The target was the addiction module toxin RelE from Desulfovibrionaceae, possibly a single domain of it: MNKVDWERPLTEDEKEFLEHMIEGLPNYIARQRVHIFLGGWFEGKTLANADLNGDGPRSMIKGGRRVLYETRDLVEWAIRYFGIKRIENKLLFVRARAA

The starting binder was an antibody Fv: VH: QVQLVQSGAEVKKPGASVKVSCKAFGYTSADYSDHWVRQAPGQGLEWVGWIKGPDGKTNYAQKFQGRVTMTRDTSISTAYMELSRLRSDDTAVYYCARSDWDVETDRLSNYWGQGTMVTVSS VL: DIQMTQSPSSVSASVGDRVTIACRASQSVFGQLNWYQQRPGKAPQLLIYAASVLHSGVPSRFSGSGSGTDFTLTINSLQPEDFATYYCQQLFGSSFTFGGGTKLEIK

HC and LC mark the binder's heavy and light chains, and numbering runs sequentially along each chain rather than by an antibody scheme. Every structure and binding outcome here was predicted by computation, and none was measured.

The site centred on target residues F17 to P26, running from helix into loop, and on helical residues R33 and F37. LC F30 and LC F92 covered the area around target M21, HC W50 and LC F96 lay against target E23, and CDR-H3 reached target P26, R33 and F37. Each round made one replacement in the parent, meaning the best design so far.

In round 1, the LC Y49R variant was predicted to bind far less tightly than the parent. This framework tyrosine had only grazed target R33, yet with arginine no reliable binding arrangement emerged. A positive charge beside R33 may have been repelled, or the aromatic ring may have been supporting the neighbouring binder loops.

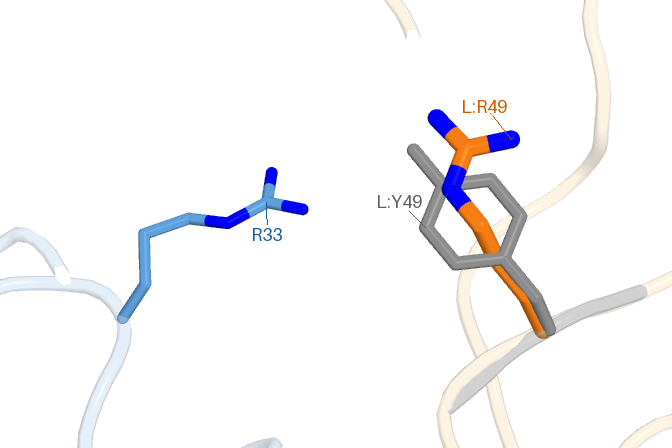
LC Y49R is overlaid on the parent's pose near target R33, with the old side chain gray, the new one orange and the target blue. In every panel, a dashed line is a polar contact in that particular model; the text follows the consensus of the predictions, so the two can differ.

In round 2, HC K52Y in CDR-H2 sharply decreased the binder's modelled affinity. The lysine had made only glancing contact with target I22 and E23, and the tyrosine variant could not be placed on the target with confidence. A flexible, positive side chain plausibly suited the surroundings of acidic E23 better than a bulky, neutral ring.

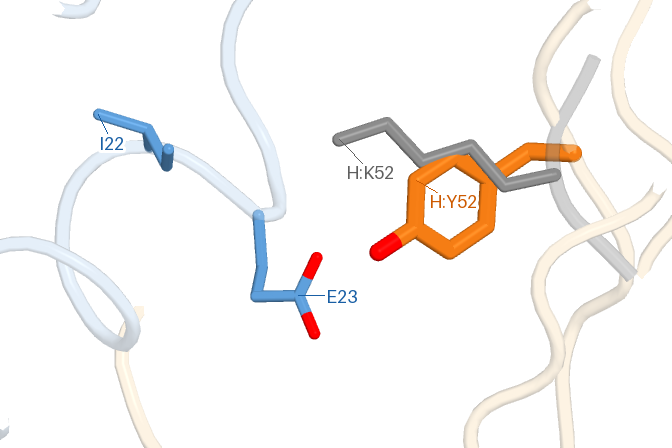
HC K52Y is overlaid on the parent's pose beside target I22 and E23.

When it came to HC K57R in round 3, predicted binding got better. The lysine, also in CDR-H2, had no consistent contact with the target, whereas arginine formed a salt bridge with target E23. Both are positive, so the gain probably came from arginine's longer reach and its flat guanidinium group, which pairs well with a carboxylate. This variant became the parent.

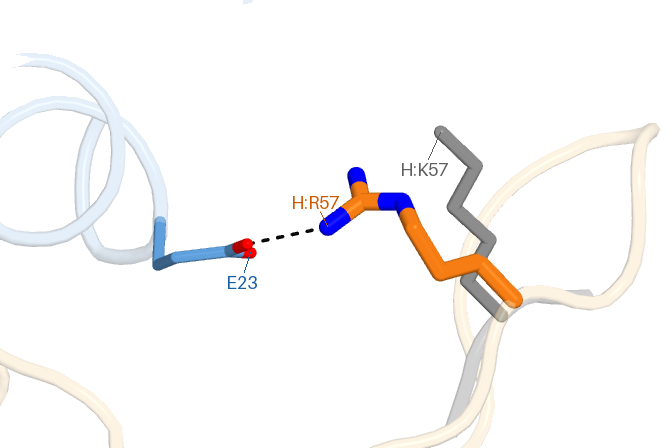
HC K57R is shown with target E23.

The LC Q32W variant of round 4 was expected to bind far more weakly than this new parent. The CDR-L1 glutamine had hydrogen-bonded to the backbone of target M21 and rested against target L25. With tryptophan, the complex had no dependable arrangement. The rigid indole probably could not reproduce the amide's hydrogen bond in the space available.

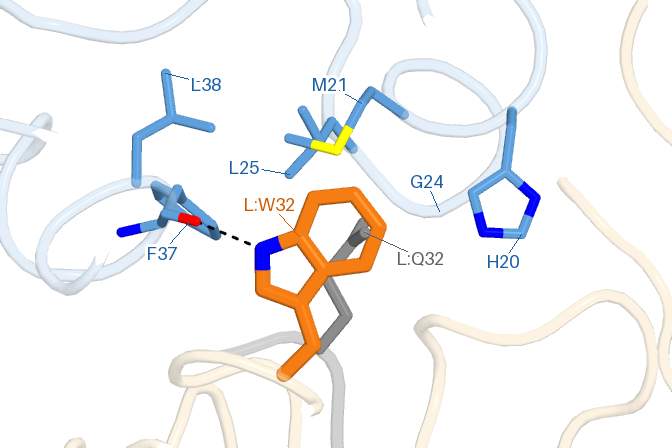
LC Q32W is shown among target H20, M21, G24, L25, F37 and L38.

In round 5, HC K52I greatly lowered the computed affinity. In the parent carrying HC R57, HC K52 now donated a hydrogen bond to the backbone of target E23. Isoleucine's branched hydrocarbon side chain cannot make that bond, which may be why the variant had no convincing position on the target.

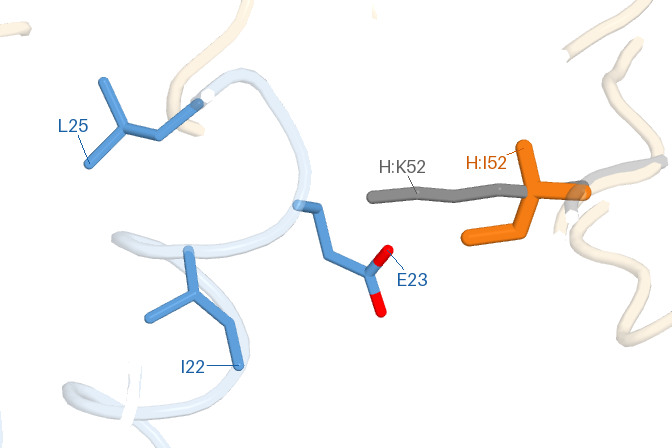
HC K52I is overlaid on the parent's pose with target I22, E23 and L25.

With LC Y49E in round 6, predicted binding got far worse. Glutamate might seem a natural partner for target R33, which the tyrosine only brushed, but no trustworthy complex resulted. Since both charges had fared badly here, loss of the tyrosine was a likelier common cause than repulsion, although its faint target contact did not explain so large an effect.

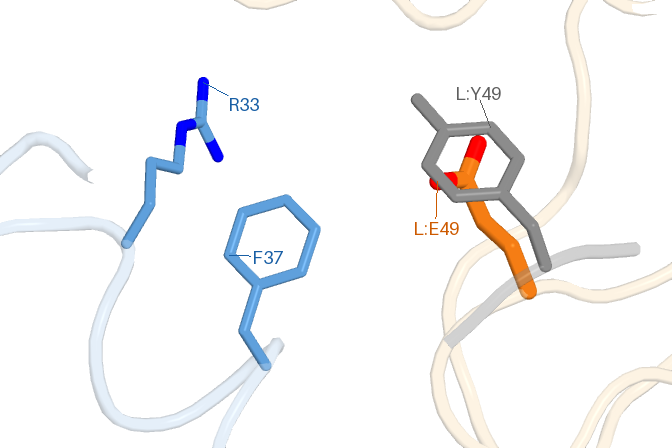
LC Y49E is shown with target R33 and F37.

Round 7 tried HC K52Y again, now alongside HC R57, and the variant was predicted to bind far less tightly than the parent. It gave up the lysine that bonded to the backbone of target E23, and its placement was again uncertain. The nearby arginine evidently could not make up for the change.

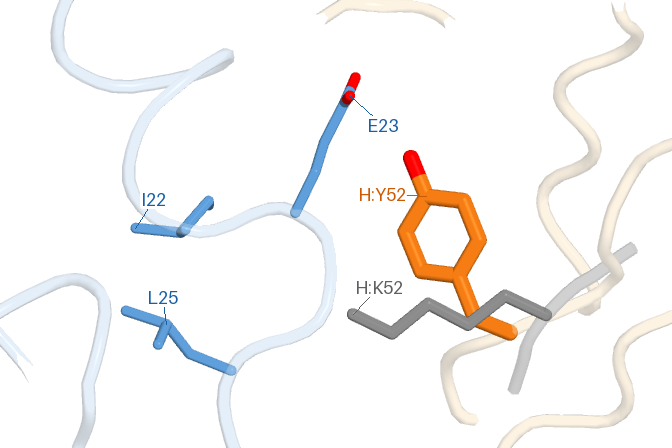
HC K52Y is shown beside target I22, E23 and L25.

In round 8, HC D106Q in CDR-H3 increased the modelled affinity. Aspartate had leaned on target R33, forming a salt bridge with it and a hydrogen bond through its own backbone. Glutamine instead hydrogen-bonded to the backbone of target Y28 and A30 and nestled against target I29, A30, R33 and F37. Elsewhere, HC D31 gained a hydrogen bond to the backbone of target N27. The longer, neutral amide can donate as well as accept hydrogen bonds, and its fit along the target's strand apparently outweighed the lost salt bridge. The replacement was carried forward.

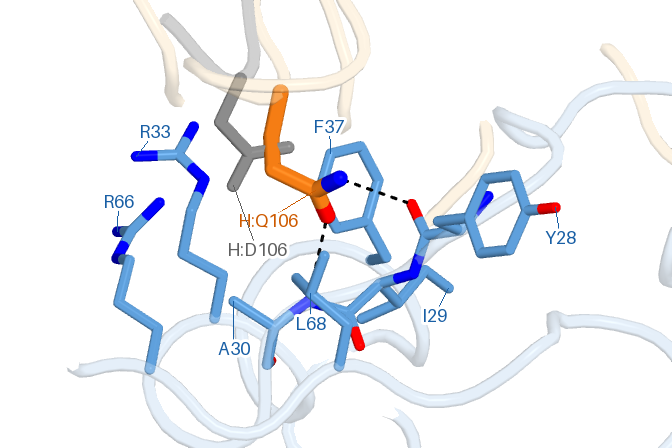
HC D106Q is shown with target Y28, I29, A30, R33, F37, R66 and L68.

As for LC Q32V in round 9, computed binding got far worse. Valine touched target G24 and L25 but lacked glutamine's bond to the backbone of target M21. LC L91 gained a main-chain hydrogen bond with target G24, while HC D31 and HC K52 lost their bonds to the target backbone and HC Q106 left target F37. The shorter side chain seemed to shift the fit of both chains. Together with the tryptophan result, this suggested that glutamine's size and polar tip mattered.

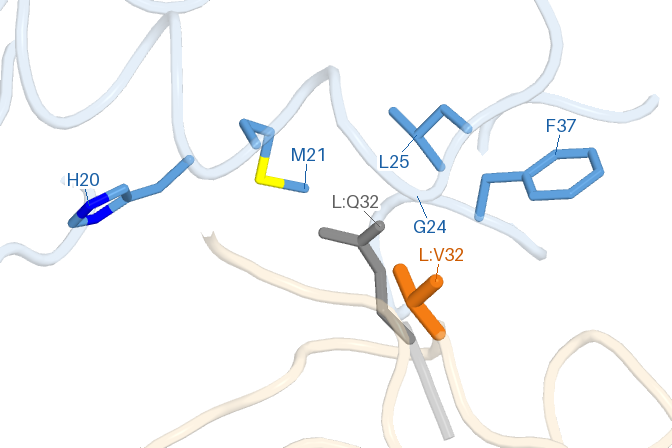
LC Q32V is shown among target H20, M21, G24, L25 and F37.

The HC N110V variant of round 10 was expected to bind more tightly than the parent. Neither residue at this CDR-H3 position stayed in contact with the target. HC Q106, however, came to rest on target P26 and lost its bond to the backbone of target Y28. Valine may have influenced the loop's shape, but the contacts did not establish the cause. The parent now carried HC K57R+D106Q+N110V.

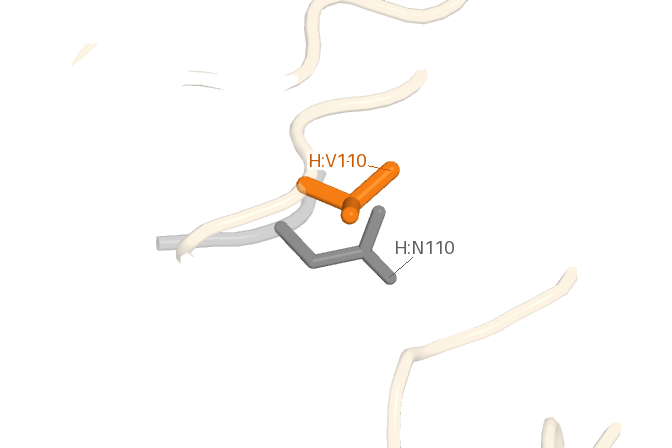
HC N110V is shown with no target residue near enough to draw.

In round 11, LC G93N in CDR-L3 decreased the predicted affinity. Glycine had scarcely met target H20, whereas asparagine pressed against it. HC Q106 regained hydrogen bonds with target Y28 and R33 but left target P26. Added contact thus did not guarantee improvement, and the loop may have needed glycine's small size or backbone freedom.

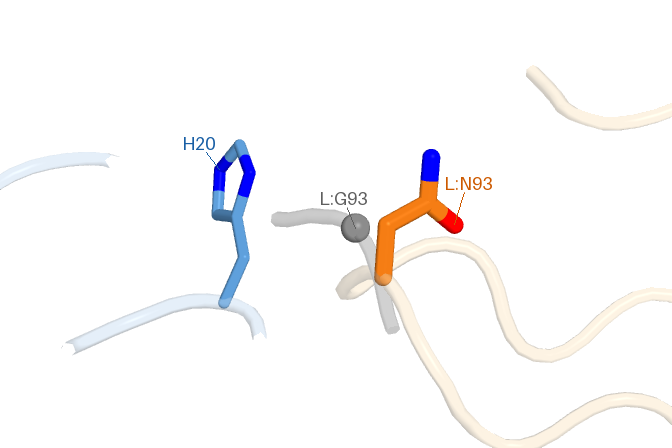
LC G93N is shown beside target H20.

When it came to HC T105Q in round 12, modelled binding stayed about where it was. The backbone of this CDR-H3 threonine had hydrogen-bonded to target R33, while glutamine made no lasting contact. HC W101, V103 and Q106 all picked up contacts with target Y28, but HC D31 and Q106 no longer lay against target P26, nor HC W101 against target L25. These gains and losses may have cancelled out, and the parent kept its threonine.

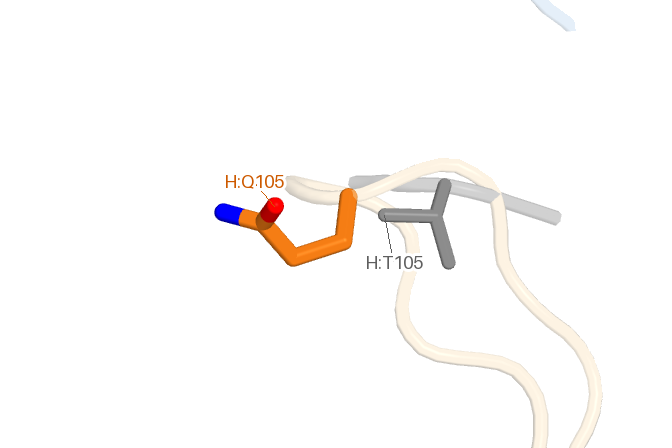
HC T105Q is shown with no target residue within drawing range.

The LC F30N variant of round 13 was predicted to bind less tightly than the parent. In CDR-L1, phenylalanine had covered target F17, M21 and W41. Asparagine still met F17 and M21 and hydrogen-bonded to W41. Elsewhere, LC F96 lost touch with target G24, and HC Q106 traded target P26 for a bond to the backbone of target Y28. On so hydrophobic a patch, a hydrogen bond was probably poor compensation for an aromatic ring.

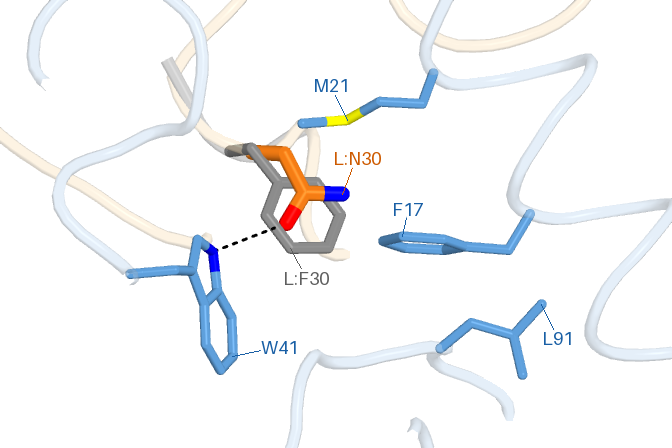
LC F30N is shown with target F17, M21, W41 and L91.

In round 14, HC K52N lowered the computed affinity. By now the lysine made both a salt bridge with target E23 and a hydrogen bond to its backbone. Asparagine held no regular contact, and HC Q106 slipped off target P26. Tyrosine, isoleucine and asparagine all lack lysine's charge and flexible reach, which likely explained their shared decline, though the small polar residue cost less.

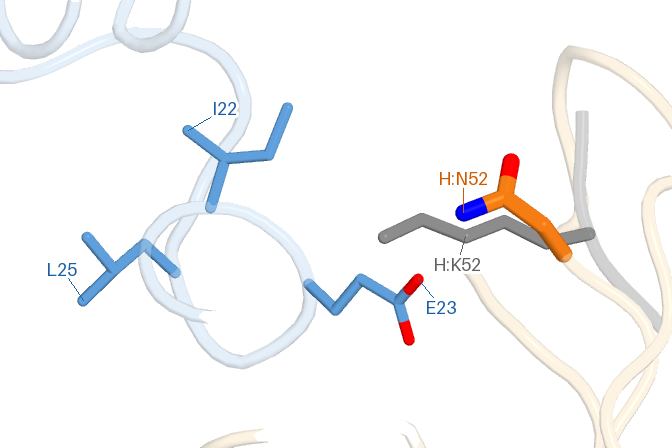
HC K52N is shown beside target I22, E23 and L25.

With LC F96L in round 15, predicted binding got worse. The CDR-L3 phenylalanine had lain against target E23 and G24, but leucine kept neither contact, and HC Q106 again parted from target P26. Hydrophobicity alone seemed insufficient without the ring's reach and flat face. The parent was retained.

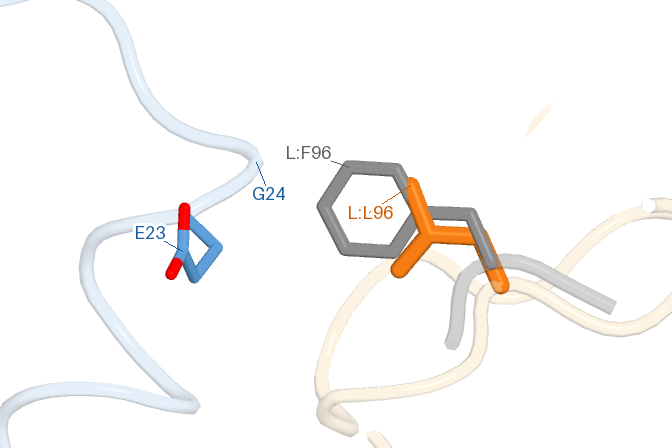
LC F96L is shown with target E23 and G24.

The best design overall was HC K57R+D106Q+N110V, with the light chain unchanged: VH: QVQLVQSGAEVKKPGASVKVSCKAFGYTSADYSDHWVRQAPGQGLEWVGWIKGPDGRTNYAQKFQGRVTMTRDTSISTAYMELSRLRSDDTAVYYCARSDWDVETQRLSVYWGQGTMVTVSS VL: DIQMTQSPSSVSASVGDRVTIACRASQSVFGQLNWYQQRPGKAPQLLIYAASVLHSGVPSRFSGSGSGTDFTLTINSLQPEDFATYYCQQLFGSSFTFGGGTKLEIK

It was predicted to bind far better than the starting design, although its modelled interface carried only moderate confidence.

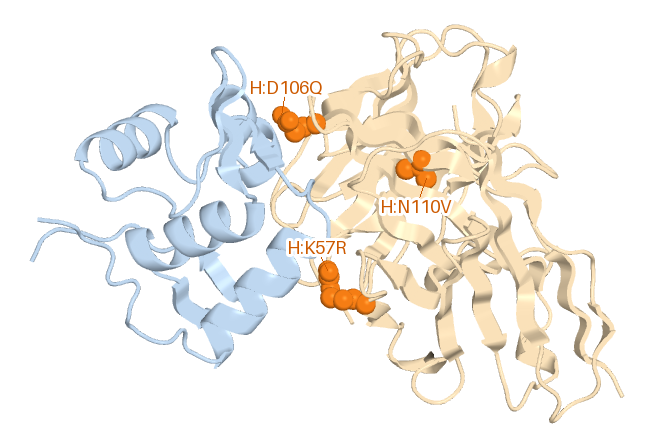
The whole final complex shows the target in pale blue and the binder in pale orange, with the HC K57R+D106Q+N110V side chains as orange spheres.

Against this target, the predictions favored long, positive side chains around target E23, namely lysine at HC 52 and arginine at HC 57, with the rings of HC W50 and LC F96 alongside. They favored glutamines that could reach the target backbone, at LC 32 for target M21 and at HC 106 for target A30, even at the cost of a salt bridge to target R33. The hydrophobic patch of target F17, M21 and W41 was better served by an aromatic ring at LC 30 than by a small amide. LC F92 beside that patch, HC W101 over target L25, P26 and F37, and HC D31 at target N27 also formed part of the interface, though they were never varied.

Where direct contact was faint or absent, the predictions preferred valine at HC 110, tyrosine at LC 49 and glycine at LC 93, while HC 105 tolerated threonine or glutamine. They argued against either charge at LC 49, neutral residues at HC 52, hydrophobic replacements at LC 32, and smaller, nonaromatic side chains at LC 30 and LC 96.